A binder for the DUF302 domain-containing protein of a Candidatus Woesearchaeota archaeon faced a chemically mixed site. Nonpolar side chains on strands and helices lay among histidines and charged groups, so covering the greasy surface also meant accommodating its polar neighbors. All structures and binding outcomes described here came from evaluating computer models of the interface, not from measurement.

Target sequence: MKNKDLLLKNVVNITHNEGGWTLTVIKKDGIQNFLIIPHLDTVEALTAKLQPDTNACLVVLNARKNLDVIAERWGELVNYPKLCVIFANPESSTDKRWIIFPHTHDKITERKTLKLGLESLFAMVEEVR

Starting binder sequence: SLKKKLKKDLEDFVKEDGFEIDEFPKIDDDELEKLLKKSKDPEDFFQNIFKFLGKKNSSKIIESFYHFYKYNYLKQ

Here is the predicted structure of the unmutated complex.
């Protein structure tokens, strides 16, 4: 009876378009910022906002061009220990999202095989053509 | 617009189940290194990361780490 209420109790508020973030989830134990960029060209719009302790997620479409940008800029992204990246297809009939944490994921892979890991995850969600 | 659809989908996700938001990786670098040293193969790594993150964490996060680890393991 209380499990749904318990999960919702952790979210105190959600703000939109504040401080340059598309969405910020305010919880009892901290905040999580989200920046939604459906089509990436670079990561500068994100990294200009980051401090080492910033809780942030970049949300992009599950599209080949976005994967290529994330792979190309991996070396920059791993410097932010609390950064995650969400690849999403909101119109998928099955799984809609996959998630990586570049700093942590980098510690369990080698750069020469990084793209294989990314491609494996990319294939789990329908591609946004 | 597609950005609006993404925002709506994300907002529903965080309201419906805060699992991935509430349970962002609590693995610091030292703990991760311990898990890597103790893991002998991909199945062992999956079990160790699952035990560490607990039953509350999204299987999507665990699968994400597993897919990366298994390709690193298989290439070495």
């Amino acid at each position: 009876m209380k499990n749904k209420d318990l999960l919702l109790k952790n979210v105190v508020n959600i703000t939109h378009n504040e401080g340059g973030w598309t969405l910020t989830v305010i919880k009892k134990d901290g905040i999580q910022n989200f920046l939604i960029i459906p089509h990436l060209d670079t990561v500068e719009a994100l990294t200009a906002k980051l401090q080492p302790d910033t809780n942030a997620c970049l949300v992009v479409l599950n599209a080949r061009k976005n994967l290529d940008v994330i792979a190309e800029r991996w070396g920059e992204l791993v410097n932010y220990p609390k950064l995650c990246v969400i690849f999403a297809n909101p119109e998928s009939s099955t799984d809609k999202r996959w998630i990586i944490f570049p700093h942590t994921h980098d510690k369990i892979t080698e750069r020469k095989t990084l793209k294989l890991g990314l491609e494996s995850l990319f294939a789990m969600v329908e591609e946004v053509r | 617009s597609l950005k609006k659809k993404l925002k709506k989908d994300l907002e529903d996700f965080v309201k419906e189940d805060g699992f991935e938001i509430d349970e962002f990786p609590k693995i610091d670098d030292d703990e991760l290194e311990k898990l890597l040293k103790k893991s002998k193969d991909p199945e062992d790594f999956f079990q160790n990361i699952f035990k560490f993150l607990g039953k509350k964490n999204s299987s999507k996060i665990i699968e994400s780490f597993y897919h990366f680890y298994k390709y690193n393991y298989l290439k070495q």

The 76-residue minibinder laid helix 1 across the target's strands and helix 4 against its helices. Each variant was made from, and compared with, the parent sequence, meaning the best design up to that point. Replaced residues always belong to the binder, and the residues they touched belong to the target.

## Position 75

K75→H replaced a lysine near the end of helix 4 that rested on target T113. Predicted binding was greatly improved, and the variant became the parent sequence. The histidine kept T113 and added L116, probably because its compact ring offered a better packing surface than a flexible, charged chain.

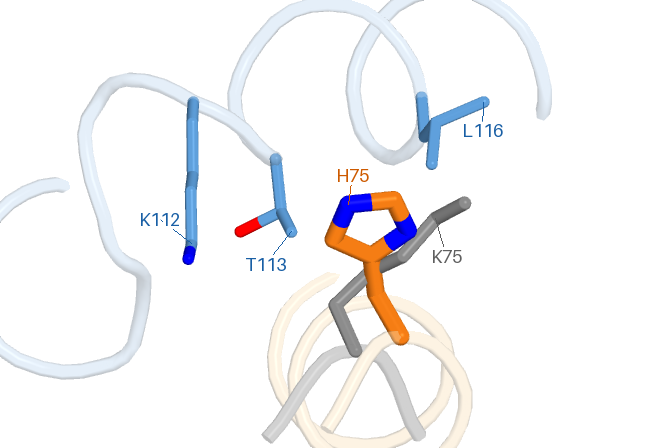
K75→H beside target K112, T113 and L116, with the old side chain in gray, the new in orange and target residues in blue. These views use one predicted model apiece and draw its polar contacts as dashes; the description keeps to bonds found in a majority of the models.

## Positions 60, 63 and 68

K60→F/E63→Q/F68→R altered helix 4, where K60 formed a salt bridge with target D95, E63 touched M124, and F68 nestled among H105, I108, L118, L121 and their neighbors. The variant came out far behind in the prediction and was dropped. The binder shifted, F60 met T104, and neither Q63 nor R68 held a steady contact. Placing a charge in a largely nonpolar pocket was the likeliest cause, although it was not tested alone.

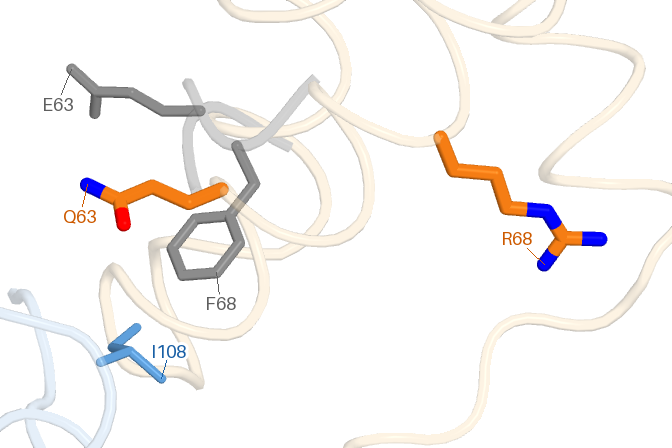
F68→R and E63→Q near target I108, with the old binder laid onto the new pose.

## Position 11

In helix 1, E11→Q removed the charge of a glutamate that hydrogen-bonded to target H16 and lay against H16 and L23. It was predicted to weaken binding sharply and was not kept. Glutamine preserved the packing but lost the hydrogen bond, suggesting that a carboxylate suited the histidine better.

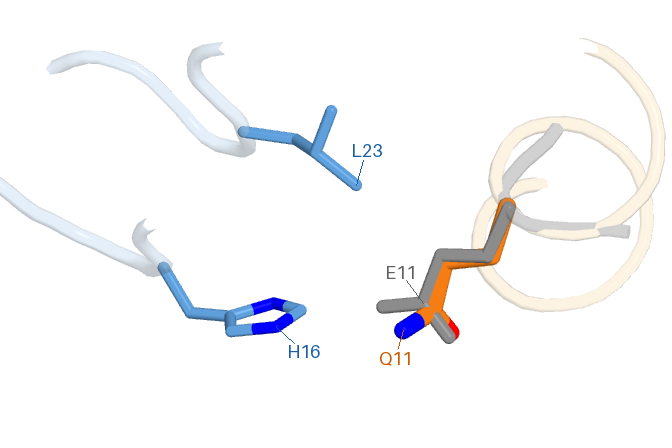
E11→Q beside target H16 and L23.

## Positions 23, 64 and 75

E23→N/S64→A/H75→L changed a loop glutamate close to the binder's own D29, a serine hydrogen-bonded to target H105 and the I99 backbone, and the histidine on T113 and L116. This was a much poorer predicted binder and was discarded. N23 had no steady contact, A64 only grazed I99 and L121, and L75 retained just L116. Losing the serine's hydrogen bonds plausibly contributed.

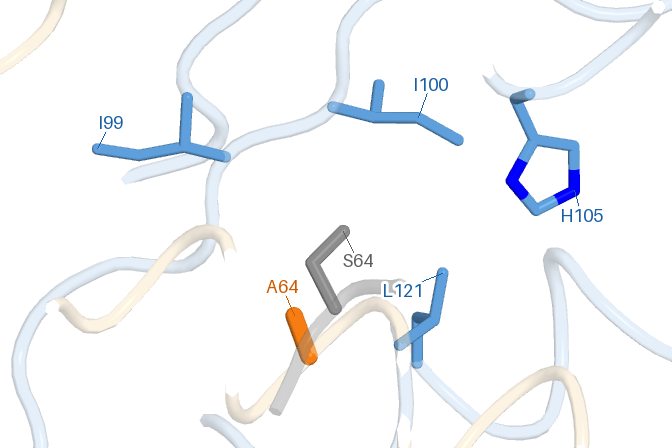
S64→A among target I99, I100, H105 and L121.

## Position 45

F45→L shrank a helix 3 residue that only brushed target I108. Predicted binding was greatly reduced, so phenylalanine stayed. Leucine made no steady target contact, and binder F65 lost T104. So faint an original contact hardly explained the result; the ring may have supported the binder's own fold.

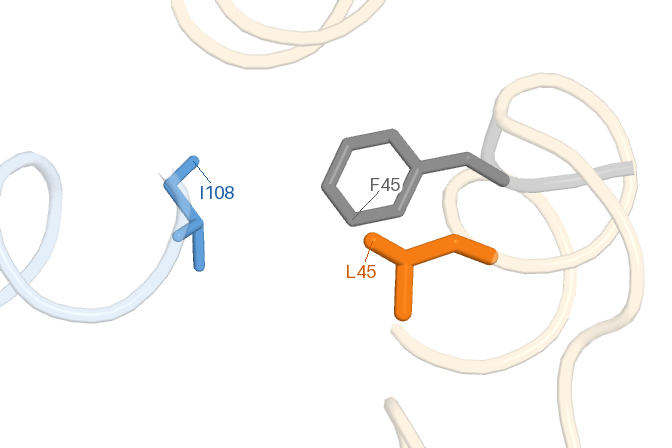
F45→L near target I108.

## Positions 21 and 36

I21→E/L36→W replaced a loop isoleucine that lacked a steady partner in the parent sequence and a helix 2 leucine that leaned on target I108. The pair was predicted to be very harmful and was rejected. No reliable binding arrangement emerged, leaving it unclear whether the new charge or the added bulk was responsible.

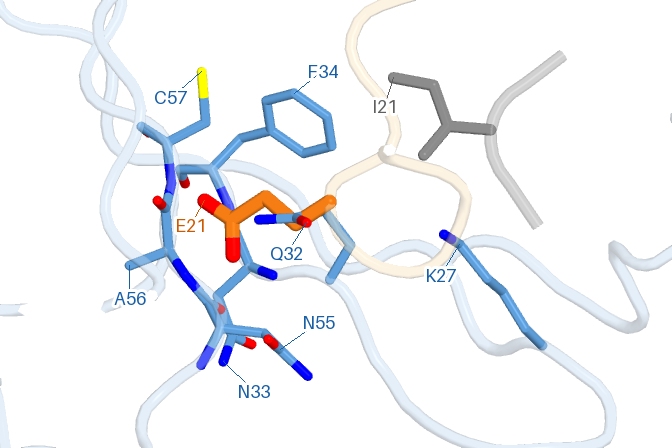
I21→E near target K27, Q32 and F34, with the variant laid onto the earlier design's pose.

## Position 11 with aspartate

E11→D shortened the glutamate that reached target H16 and L23 while preserving its charge. The variant fell far behind in the prediction and was set aside. Aspartate still hydrogen-bonded to H16 but lost the packing on both residues, and binder K7 lost its own bond to H16. Together with the glutamine result, this suggested that both length and charge mattered.

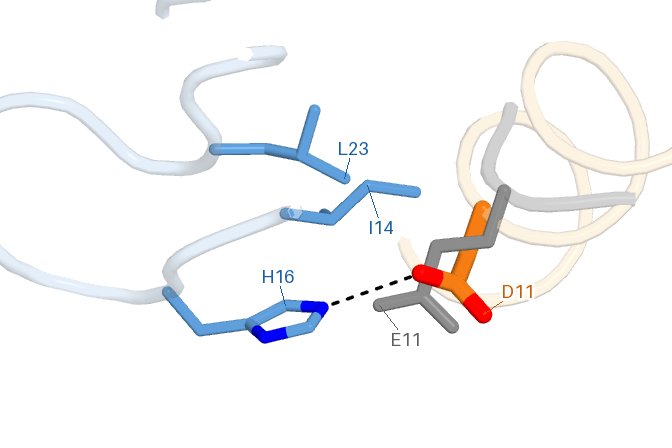
E11→D beside target I14, H16 and L23.

## Positions 2 and 68

L2→Y/F68→I replaced a helix 1 leucine that skimmed target H39 and L61, along with the phenylalanine in the pocket between I108 and L121. The variant was a better predicted binder and became the parent sequence. Y2 lay against P38, L61 and V128 and hydrogen-bonded to E91, while the smaller I68 kept H105, I108, T109 and L121. The tyrosine's reach may have driven the gain, but neither replacement was isolated. The pocket evidently accepted a nonpolar residue without a ring.

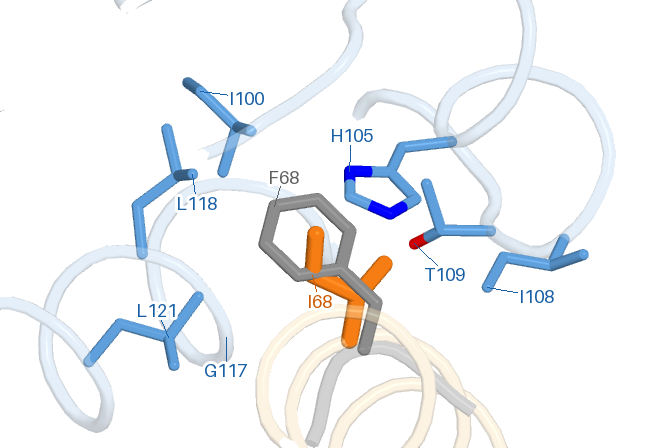
F68→I among target H105, I108, T109 and L121.

## Position 15

K15→H exchanged a helix 1 lysine resting on target I14. Predicted binding was essentially unchanged, and the parent sequence stood. Histidine made only glancing contact with target L8 and I14, suggesting a peripheral position. Binder E11 also lost its contacts with H16, a sign that its hydrogen bond was not always essential.

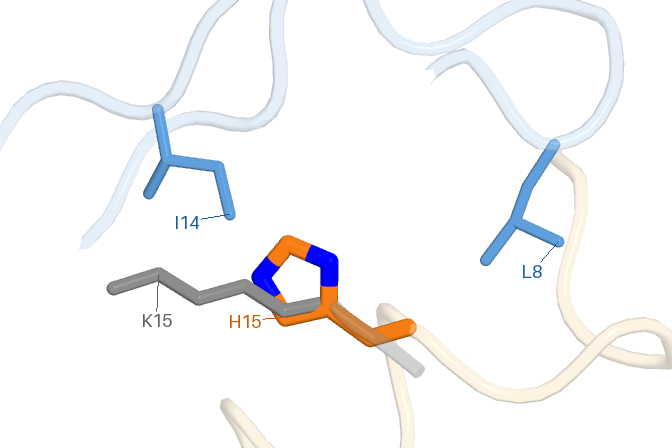
K15→H near target L8 and I14.

## Positions 5 and 63

K5→R/E63→D involved a lysine that lay on target P90 and formed a salt bridge with E91, and a glutamate that now only grazed L121 and M124. The pair was predicted to be harmless but brought no gain, and was not adopted. Both new residues reproduced the old contacts, presumably because each preserved the charge.

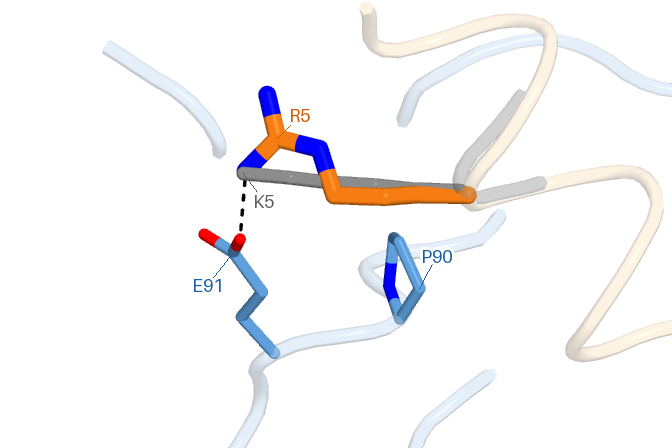
K5→R beside target P90 and E91.

## Positions 5, 24 and 29

K5→M/F24→Y/D29→Q replaced the lysine paired with target E91, a loop phenylalanine on F101, and a helix 2 aspartate paired with K107. The variant came out about level in the prediction and was not retained. Both salt bridges disappeared, but M5 still packed on P90 and E91, Q29 hydrogen-bonded to K107, and Y24 added a hydrogen bond to T104. Either the bridges contributed little or the new bonds compensated.

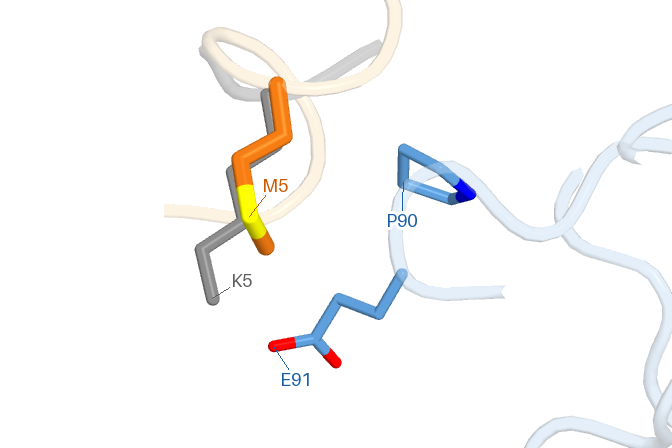
K5→M beside target P90 and E91.

## Positions 11 and 71

E11→K/Y71→F reversed the charge facing target H16 and removed the hydroxyl from a helix 4 tyrosine lying on L116, G117 and S120. Predicted binding was severely reduced, and the variant was abandoned. The model could not place the binder with confidence. Given the earlier results at position 11, the lysine was the stronger suspect, though the hydroxyl's role remained unresolved.

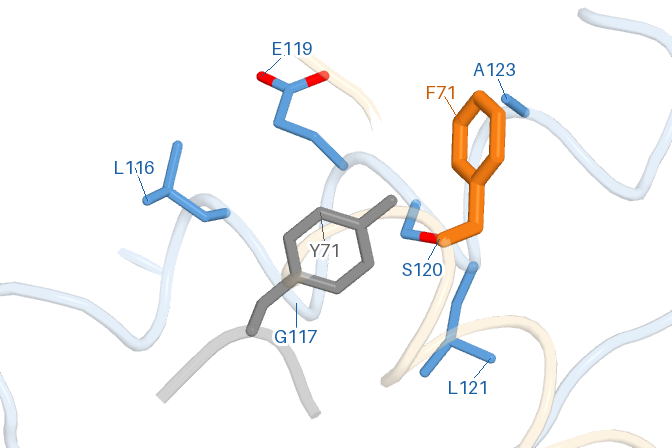
Y71→F near target L116, G117 and S120, with the variant laid onto the earlier design's pose.

## Positions 14, 17 and 71

V14→T/D17→S/Y71→P changed a valine on target V25, a loop aspartate without a steady partner, and the tyrosine covering L116, G117 and S120. The combination was predicted to weaken binding greatly and went no further. No dependable pose was found. Proline may have distorted helix 4 besides removing the aromatic ring, while threonine brought polarity to a nonpolar contact.

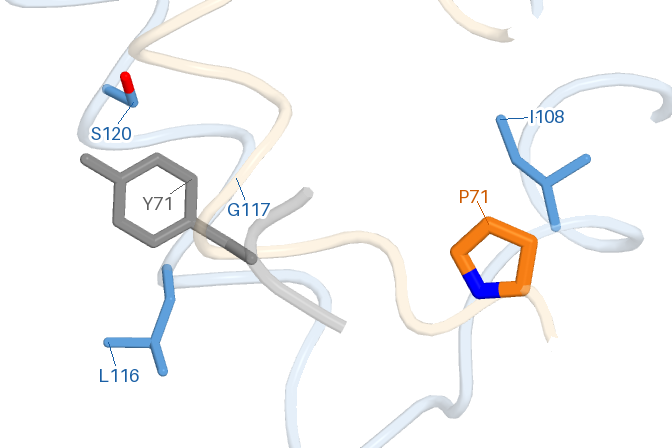
Y71→P near target I108, L116, G117 and S120, with the variant laid onto the earlier design's pose.

## Positions 65 and 76

F65→E/Q76→M replaced a helix 4 phenylalanine seated on target T104 and H105 and the terminal glutamine, which brushed E110. The result was a far poorer predicted binder and was not carried forward. E65 scarcely reached H105, M76 had no steady contact, and binder H67 lost its hydrogen bond to S120. Exchanging a packed ring for a charge probably loosened the helix's fit.

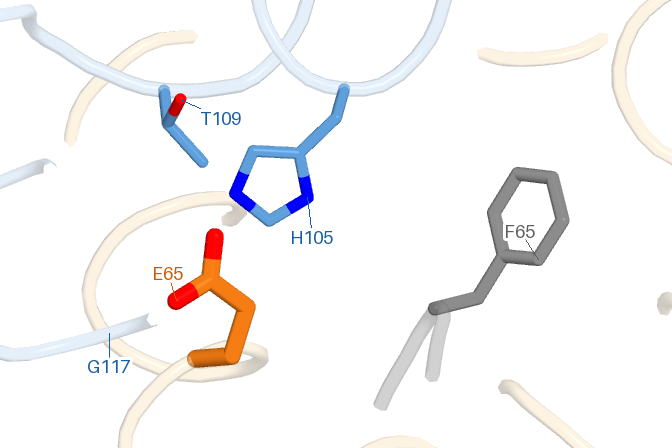
F65→E near target H105, T109 and G117, with the old binder laid onto the new pose.

## Positions 15, 36 and 55

K15→R/L36→Q/K55→F altered the lysine on target I14, the leucine on I108, and a loop lysine with no steady target contact. The variant came out behind in the prediction, leaving the parent sequence in place. R15 kept I14 and F55 found no partner, while Q36 lost I108, as did binder L32 and F45. Reduced nonpolar coverage of I108 was a plausible explanation.

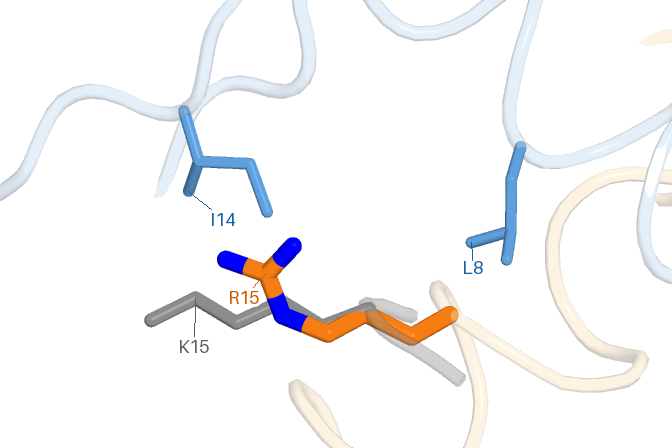
K15→R near target L8 and I14.

## Positions 10 and 25

L10→M/P25→M replaced a helix 1 leucine on target F34 and I36 and a loop proline on F101. Predicted binding stayed about the same, and neither replacement was kept. M10 gave up I36 but reached V59, I86 and R97, and M25 added K82. The wider contact brought no benefit, perhaps because flexible methionines cost more to hold in place.

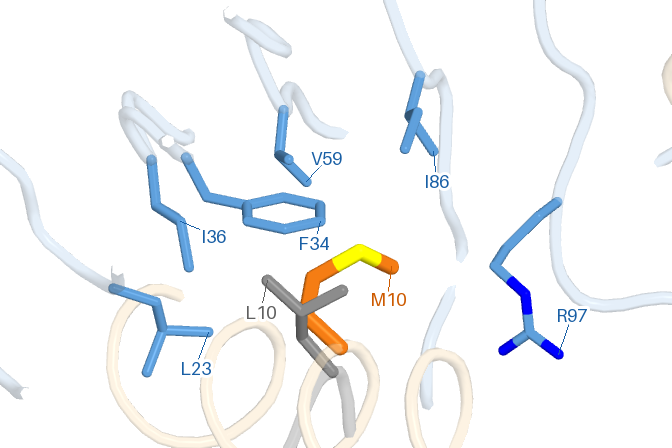
L10→M among target F34, I36, V59, I86 and R97.

## Positions 9, 10 and 60

D9→Y/L10→V/K60→I replaced an aspartate that touched target P90 and formed a salt bridge with R97, the leucine on F34 and I36, and the lysine paired with D95. The set was predicted to be helpful and was adopted. Y9 spread over A88, P90, K96 and R97, hydrogen-bonding to the arginine. V10 added L23 and V59, and I60 settled on R97 and I99. Packing appeared to outweigh the two lost salt bridges, although no single replacement could be credited.

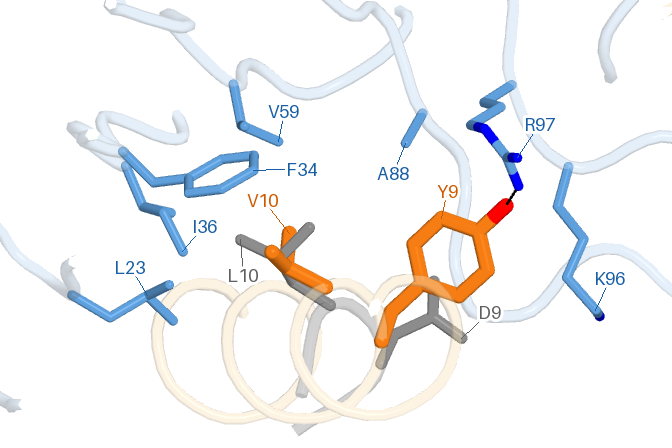
D9→Y and L10→V among target L23, F34, I36, V59, A88, K96 and R97.

## What the predictions favored

The best design carried L2→Y/D9→Y/L10→V/K60→I/F68→I/K75→H. It was a far better predicted binder than the starting design, and its interface was modelled with confidence.

Final binder sequence: SYKKKLKKYVEDFVKEDGFEIDEFPKIDDDELEKLLKKSKDPEDFFQNIFKFLGKKNSSIIIESFYHIYKYNYLHQ

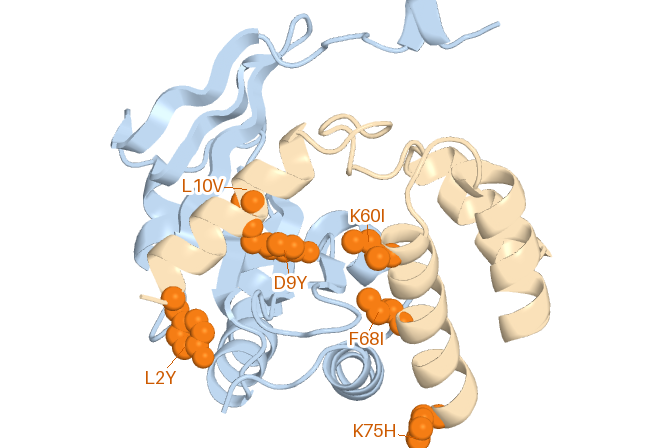
The final complex, with the target in pale blue, the binder in pale orange and the side chains that differ from the start as orange spheres.

On the strand side of the target, the predictions favored nonpolar residues at binder positions 6, 10 and 14 over V25, F34, I36 and V59. These were flanked by tyrosines at 2 and 9, which combined packing with hydrogen bonds to target E91 and R97. Glutamate was preferred at 11, facing target H16.

On the helical side, they favored nonpolar residues at binder positions 36, 65 and 68 around target I108, with phenylalanine retained at 45 and isoleucine at 60 on target I99. Serine at 64 supplied hydrogen bonds, while tyrosine at 71 and histidine at 75 covered target L116. Of these choices, only those at 11, 45 and 75 were tested singly.

Binder positions 5, 15 and 29 tolerated change, and several salt bridges appeared expendable. The predictions argued against replacing E11 or shrinking F45 and, less directly, against charge at 21, 65 or 68, a polar or bulky residue at 36, loss of the hydroxyl at 64, and proline within helix 4.